# Designing a nanobody against a Methylobacterium guanylate cyclase domain

The target, a guanylate cyclase domain-containing protein from Methylobacterium gnaphalii, has this sequence: MRLQEILIEADRTMVQGPHPSTVVFADLAGFTVLTQEIGDAPAAERAAEFEALAHEVAVAKGGRLIKALGDGVMLLFGDAPSAAEAAIHLAAGASTLPPARIGLATGVIVPRDGDVFGRTVNMAARICAKARTNEVLVCEVTRAVIENAVPGAFTFAALDPVELKGFSAPVELYQTRALRPIAFGWQTTGDTPAHVSPTM

The starting binder is a 120-residue nanobody: QVQLQESGGGLVQPGGSLRLSCAASGSDRIFPLMGWYRQDPGKGRELVALIGSGGESAYAGSVKGRFTISRDNAKNTVYLEMSSLKPEDTAVYYCNAKLRRSRYSEDTFWGQGTQVTVSS

Here is the predicted structure of the unmutated complex.
């Protein structure tokens, strides 16, 4: 019922034309190895804990858990900054969980039967597959949307261009971190630009 | 030198439609990001829509459901289909493109702008 309500609302939004939606894929790093080490039942408990955390984090930031995929989850947000905050929180995880790796993409989605489809969903999944442990990766559009909405709230470190399965040109990806919780004294030292550069 | 040239602006009645185009020249590279911004007199530029090289797109809340961005990588051209236009959409519309030179350096390019006026 709630999943159906989510899809009905997303479908209504899509009927009025394109809407930005930010899709988040997250999975637990090293889950196959963990399963071999602790067995199927304890590993399933860790995956269930991750799903519960993902749901809690999504709701707290105004998003939705769309589905769980073994050790992974897919979240949907209408607001890219909120998606990035949720993703950074989720990547840090909990003490009982392996760290997560996370990919975000922003664009139009196609809702159907409790799920969402389209190029944006595929891109987010491919970006997640390229993420390293504890990494939150975003595509160029997601970075630009976030920087426009909340300038200076996040840092973005560019990766070398990456080939993604199903995309003809290399895409530019960015590792992102939040500055807001530590913005005044805890910005990363040794980053590329000076501590504070005036934006245009 | 990369140059962006907008076209397709004009005068239209409320509820009407326009299609903006922006052709890029001076580069063989596919731009990772292209988009449209707009500016009212005396205000800063406002994001309207963005599109990545893979076709992923985003829109400002004020234009959602009414505007569609698209691109033709073979022509190095980005389009903005505007429908259900409102007087509030009156602005100079600027094409924007970004091209990353390195992990630490990014070029940003702007067009000269095209006027859109929505008036009865």
């Amino acid at each position: 019922m709630r999943l159906q309500e989510i899809l009905i609302e997303a479908d209504r939004t899509m009927v009025q034309g394109p809407h930005p939606s930010t899709v988040v894929f997250a999975d637990l790093a090293g889950f196959t190895v963990l399963t071999q080490e602790i067995g199927d039942a304890p590993a399933a408990e860790r995956a269930a804990e991750f799903e519960a955390l993902a749901h809690e984090v999504a709701v707290a930031k105004g998003g939705r858990l769309i589905k769980a995929l073994g050790d992974g989850v897919m979240l949907l947000f209408g607001d890219a900054p909120s998606a990035a905050e949720a993703a950074i929180h989720l990547a840090a995880g909990a003490s009982t969980l392996p760290p997560a790796r996370i990919g975000l993409a922003t664009g139009v989605i196609v809702p159907r039967d409790g799920d969402v489809f389209g190029r944006t969903v595929n891109m987010a999944a491919r970006i997640c597959a390229k993420a390293r442990t504890n990494e939150v990766l975003v595509c160029e559009v997601t970075r630009a949307v976030i920087e426009n909405a909340v300038p200076g709230a996040f840092t973005f470190a560019a990766l070398d261009p990456v080939e993604l399965k199903g995309f003809s040109a290399p895409v530019e990806l960015y590792q992102t971190r939040a500055l807001r919780p530590i913005a005044f004294g805890w910005q990363t030292t040794g980053d590329t630009p000076a501590h504070v550069s005036p934006t245009m | 030198q990369v140059q962006l040239q907008e076209s397709g602006g004009g005068l239209v009645q409320p509820g009407g439609s326009l299609r903006l185009s922006c052709a890029a020249s001076g580069s063989d590279r596919i731009f990772p990001l292209m988009g449209w911004y707009r500016q009212d007199p005396g205000k800063g530029r406002e994001l309207v829509a963005l599109i990545g090289s893979g076709g992923e797109s985003a829109y400002a809340g004020s234009v959602k459901g009414r505007f569609t961005i698209s691109r033709d990588n073979a022509k190095n051209t980005v389009y903005l289909e505007m429908s259900s236009l409102k007087p509030e959409d009156t602005a100079v519309y600027y094409c924007n493109a970004k091209l990353r030179r390195s992990r630490y350096s990014e070029d940003t390019f702007w067009g000269q702008g095209t006027q859109v006026t929505v008036s009865s």

Residues are numbered sequentially along each chain, not by an antibody scheme. All structures and binding effects described here are predicted by computation, not measured in a laboratory.

The site on the target combines a helical stretch (Glu140, Val141, Arg143, Ala144, Asn148) with neighbouring strands and loops. The binder's CDR1 rests on Glu140, Val141 and Glu172. CDR2 spreads from Ala144 across Met123 and Arg119 to Val108 and Pro20, while CDR3 meets Arg143, Ala158, Asp160, Glu172 and Tyr174. Each variant is made from the baseline, the best design so far, and compared with it. Edited residues always belong to the binder.

Variant 1. Glu56Asp/Arg103Met. In CDR2, Glu56 lies against target Met123 and Val141. In CDR3, Arg103 forms a salt bridge with target Asp160 and a hydrogen bond to the Ala158 backbone. The pair is predicted to improve binding and becomes the baseline. Asp56 touches Met123 and Phe167, while Met103 rests on Ala157 and bonds to Ala158 backbone to backbone. Binder Tyr104 also reaches Ala157, and binder Arg100 no longer sits near the like charge of target Arg143. These gains may outweigh the lost salt bridge, though neither edit is tested alone.

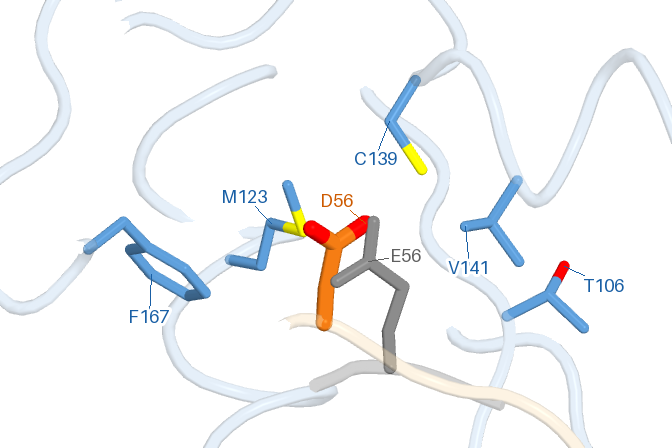
Glu56Asp near target Met123, Val141 and Phe167, with the old side chain gray, the new one orange and target residues blue. In every panel, a dashed line is a polar contact in that particular model; the discussion ignores those that don't recur across predictions.

Variant 2. Gly52Val. This CDR2 glycine only grazes target Val141. Predicted affinity is much lower, and the model finds no reliable binding arrangement. The light contact probably does not mean spare room: a branched side chain may crowd the helix or distort the loop.

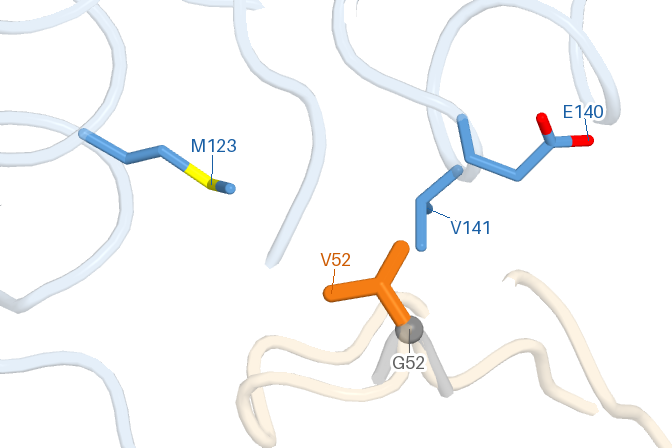
Gly52Val overlaid on the baseline pose, with target Met123, Glu140 and Val141.

Variant 3. Leu50Ala/Gly52Leu. Leu50 in CDR2 covers target Val141 and Ala144, beside Gly52 and its faint contact with Val141. The predicted effect is strongly negative, with no convincing complex. Bulk at 52 apparently cannot replace bulk at 50, although either edit could be responsible.

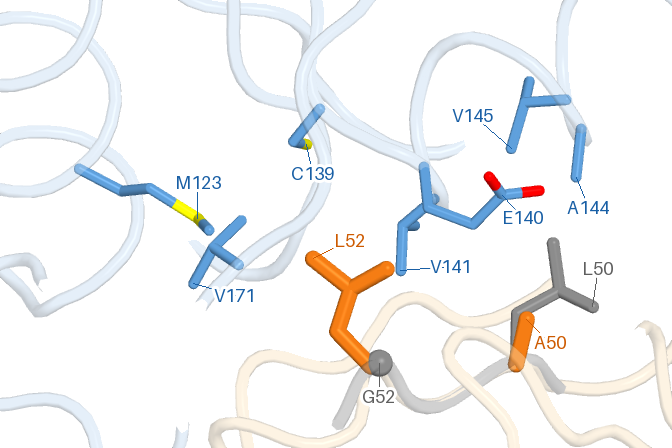
Leu50Ala/Gly52Leu overlaid on the baseline pose, with target Met123, Val141, Ala144 and Val145.

Variant 4. Gly55Leu. Gly55 in CDR2 brushes target Arg119 and Ser168. The edit is predicted to be harmful. Leu55 barely reaches Arg119 and gains no real packing, so it may give up glycine's backbone freedom for nothing in return.

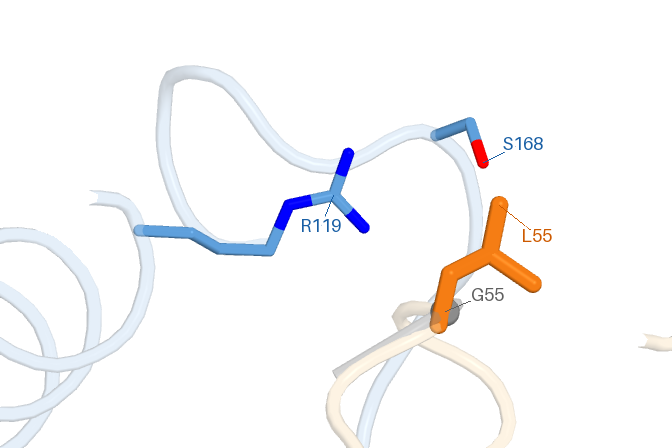
Gly55Leu beside target Arg119 and Ser168.

Variant 5. Gly54Tyr/Asp56Leu/Met103Phe. The Gly54 backbone hydrogen-bonds to target Arg119 and Ser168, Asp56 touches Met123 and Phe167, and Met103 holds Ala157 and Ala158. Together the edits are predicted to impair binding. All three find partners: Tyr54 meets Phe167 and Val171, Leu56 meets Arg119, Thr120 and Met123, and Phe103 meets Leu159 and Asp160. But the binder shifts, losing bonds to Ser168, Ala158 and Pro170 and contacts with Pro20 and Val108. The added hydrophobic surface seems not to repay that disruption.

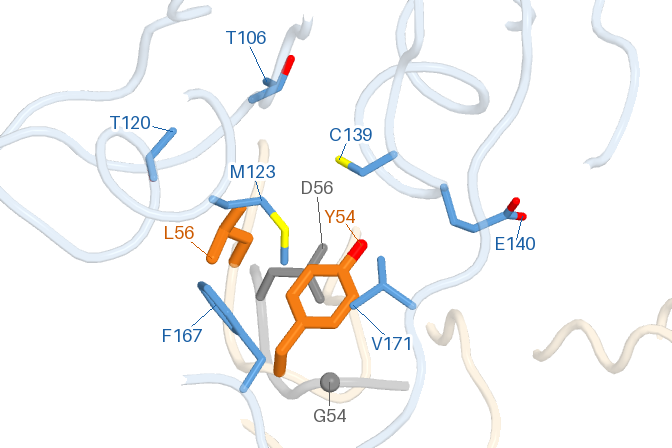
Gly54Tyr and Asp56Leu among target Thr120, Met123, Phe167 and Val171.

Variant 6. Ser57Ala. Ser57 in CDR2 lightly touches target Thr106, Gly107 and Val108. Predicted affinity is higher, and the edit joins the baseline. Ala57 keeps the same faint contacts, while binder framework residue Lys64 gains a hydrogen bond to the target His19 backbone. The local contacts do not explain the gain, though shedding a hydroxyl with no target partner may help.

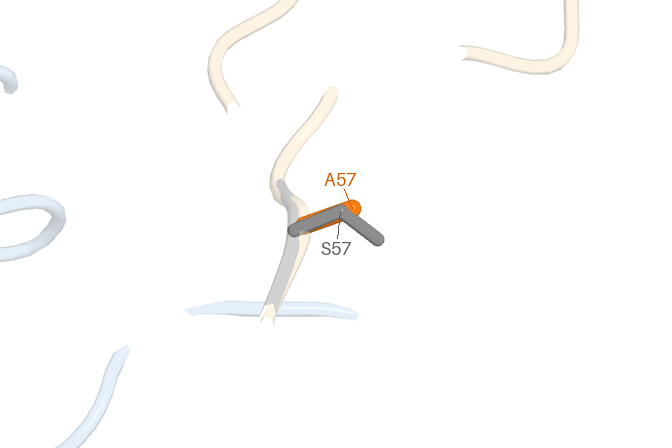
Ser57Ala, with no target residue near enough to be drawn.

Variant 7. Leu33Tyr. Leu33 in CDR1 sits against target Glu140 and Val141. The change is predicted to be very harmful, leaving no dependable pose. A long, rigid ring is probably too large for this spot on the helix.

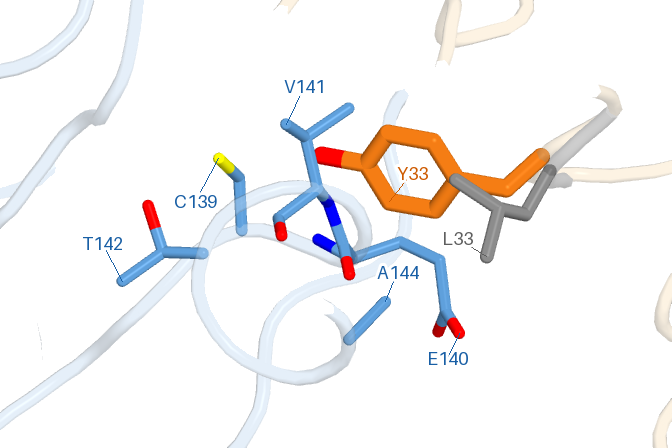
Leu33Tyr overlaid on the baseline pose, with target Glu140, Val141 and Ala144.

Variant 8. Tyr59Leu/Tyr104Phe. Tyr59 in CDR2 rests on target Val108, and Tyr104 in CDR3 on Ala157. The predicted effect is negative. Leu59 only skims Pro20 and Val108, Phe104 has no consistent contact, and binder Met103 lets go of Ala157 and Ala158. Both edges of the interface appear to loosen, with the blame undivided between the edits.

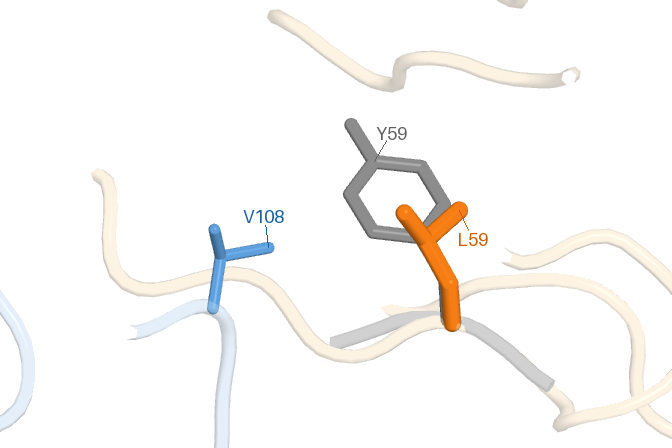
Tyr59Leu beside target Val108.

Variant 9. Arg100Ser. Arg100 in CDR3 lies on target Ala158 and Glu172, forms a salt bridge with Glu172 and hydrogen-bonds to the Leu159 backbone. Predicted affinity is far lower, and no credible complex emerges. Serine has neither the reach nor the charge for those interactions, which suggests that this arginine is an anchor.

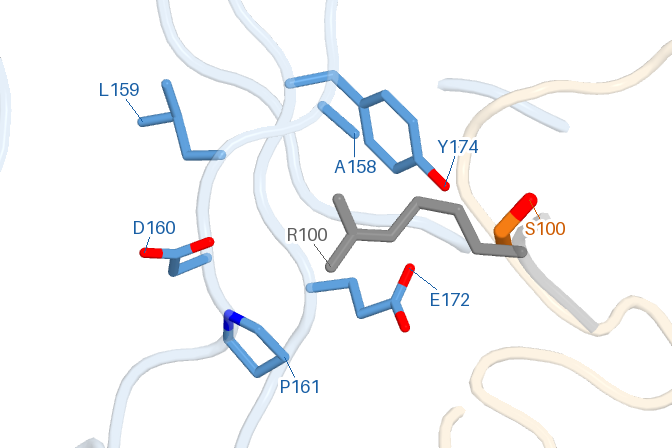
Arg100Ser overlaid on the baseline pose, with target Ala158, Leu159 and Glu172.

Variant 10. Gly52Tyr/Glu106Lys. Gly52 grazes target Val141, while Glu106 in CDR3 pairs with target Arg143 but lies near the like-charged Glu140. The combination is predicted to impair binding severely, and the binder has no well-defined placement. Lysine could be repelled by Arg143, but enlarging Gly52 may be enough to explain the result, as in variant 2.

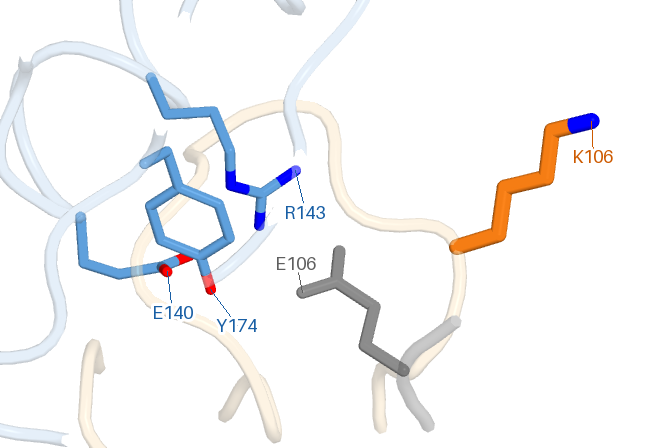
Glu106Lys overlaid on the baseline pose, with target Glu140, Arg143 and Tyr174.

Variant 11. Leu50Ser. In the current baseline, Leu50 contacts target Ala144. The predicted effect is strongly negative, again without a trustworthy pose. A small polar residue probably leaves the helix's hydrophobic face uncovered, so Leu50 seems to matter even with Gly52 intact.

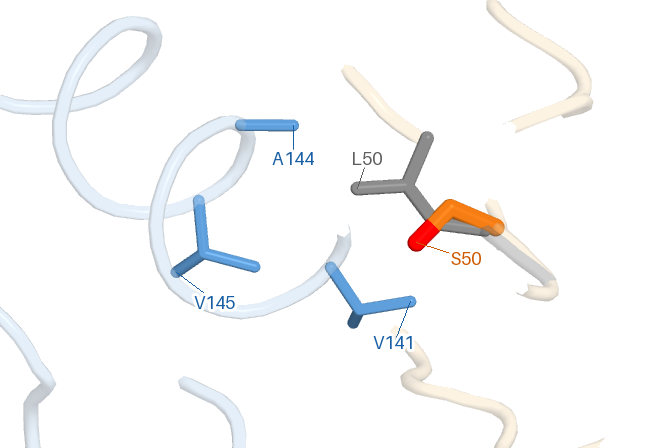
Leu50Ser overlaid on the baseline pose, with target Val141, Ala144 and Val145.

Variant 12. Tyr104Phe. Tyr104 lies against target Ala157, and here it is edited alone. Removing its hydroxyl is predicted to be harmful. Phe104 still touches Ala157, so the contacts offer no clear reason. This edit may also account for some of the loss in variant 8.

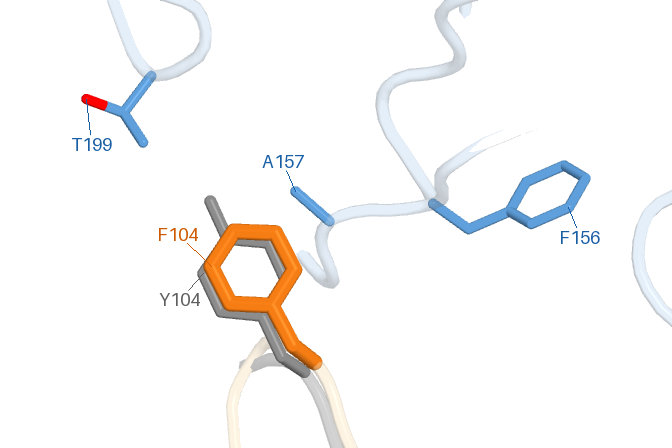
Tyr104Phe near target Phe156, Ala157 and Thr199.

Variant 13. Arg100Phe/Glu106Leu. Arg100 engages target Ala158, Leu159 and Glu172, and Glu106 bridges to Arg143 beside Glu140. Predicted affinity is much lower, with no reliable docking. Neither replacement can form a salt bridge. Given variant 9, losing Arg100 could suffice, so little is learned about position 106.

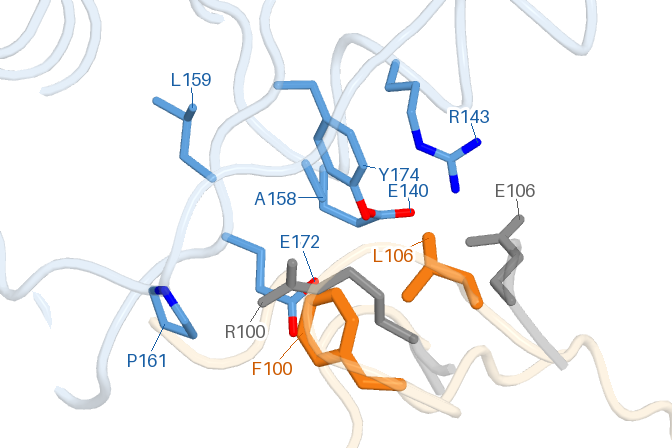
Arg100Phe/Glu106Leu overlaid on the baseline pose, with target Glu140, Arg143, Leu159 and Glu172.

Variant 14. Pro32Ser/Lys98Arg/Glu106Phe. Pro32 in CDR1 touches target Glu172, Lys98 in CDR3 sits near the like-charged Arg143, and Glu106 lies between Arg143 and Glu140. The set is predicted to be helpful and becomes the baseline. Ser32 hydrogen-bonds to Glu140, and Arg98 forms a salt bridge with it while lying against Arg143, whose like charge remains close. Phe106 covers Ala158, Glu172 and Tyr174, and binder Arg100 moves its packing to Pro161. Giving Glu140 two partners and removing its acidic neighbour plausibly helps, as may the new ring, but no edit can be credited alone.

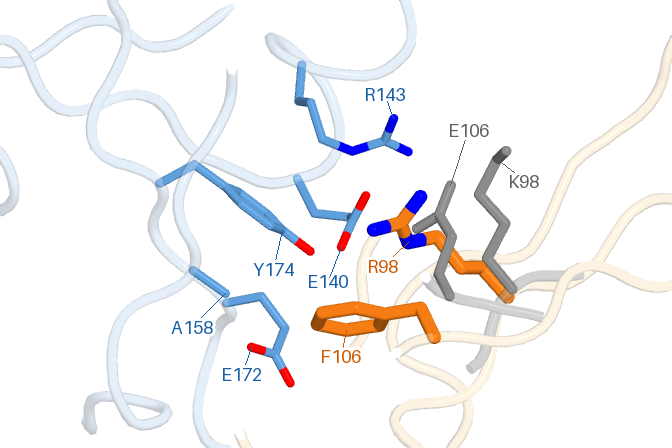
Lys98Arg and Glu106Phe with target Glu140, Arg143, Ala158, Glu172 and Tyr174.

Variant 15. Leu33Ile/Asp56Glu. Leu33 contacts target Glu140 and Val141, and Asp56 contacts Met123. The predicted effect is negative. Ile33 keeps the same partners and Glu56 adds Val141, but binder Gly54 loses its backbone bond to target Ser168. Either conservative edit might nudge CDR2 out of place.

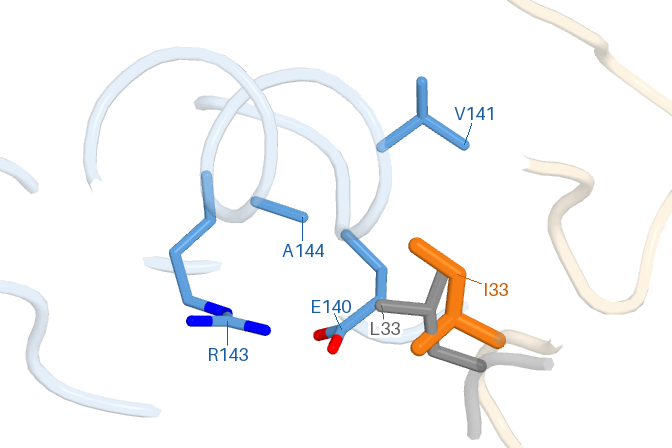
Leu33Ile beside target Glu140, Val141, Arg143 and Ala144.

Variant 16. Ser32Asp. Ser32 hydrogen-bonds to target Glu140 and also touches Glu172. The edit is predicted to impair binding greatly, and no convincing pose remains. Aspartate would put a negative charge between two glutamates, making repulsion the likely cause.

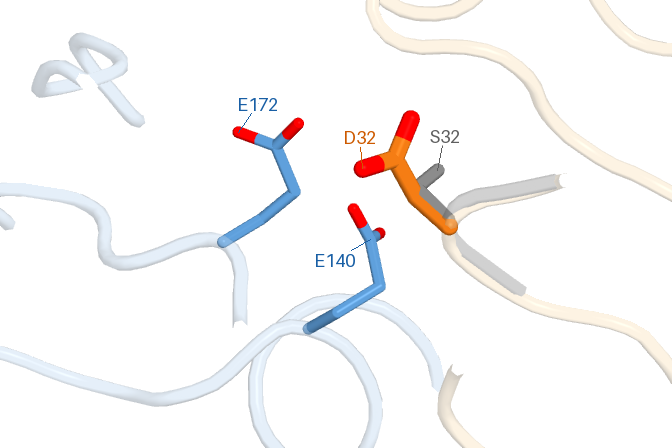
Ser32Asp overlaid on the baseline pose, with target Glu140 and Glu172.

The best design is variant 14, which carries Pro32Ser/Glu56Asp/Ser57Ala/Lys98Arg/Arg103Met/Glu106Phe. Its interface is confidently modelled, and its predicted affinity is far higher than that of the starting binder. Its sequence is: QVQLQESGGGLVQPGGSLRLSCAASGSDRIFSLMGWYRQDPGKGRELVALIGSGGDAAYAGSVKGRFTISRDNAKNTVYLEMSSLKPEDTAVYYCNARLRRSMYSFDTFWGQGTQVTVSS

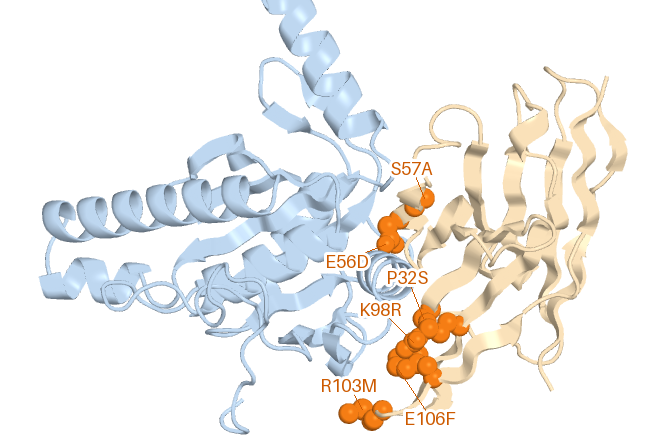
The final complex, with the target pale blue, the binder pale orange and side chains that differ from the start as orange spheres.

Against this target, the predictions favor positive or neutral hydrogen-bonding partners for Glu140 and Glu172. Binder Arg100 has the clearest support, bridging to Glu172 and bonding to the Leu159 backbone. Ser32 and Arg98 at Glu140, with Phe106 over Ala158 and Tyr174, are favored as a group. The target helix around Val141 and Ala144 suits leucines at binder positions 33 and 50, with glycine at 52.

Elsewhere, the predictions favor a compact CDR2, with glycines at 54 and 55, Asp56 against target Met123, and Ala57, keeping the backbone bonds to Arg119 and Ser168. Tyr59 and Tyr104 are best retained, and Met103 is supported only together with Asp56. The changes to avoid are an acid at 32, a large ring at 33, a small residue at 50, the loss of Arg100, and added bulk at the CDR2 glycines, even where they hardly touch the target.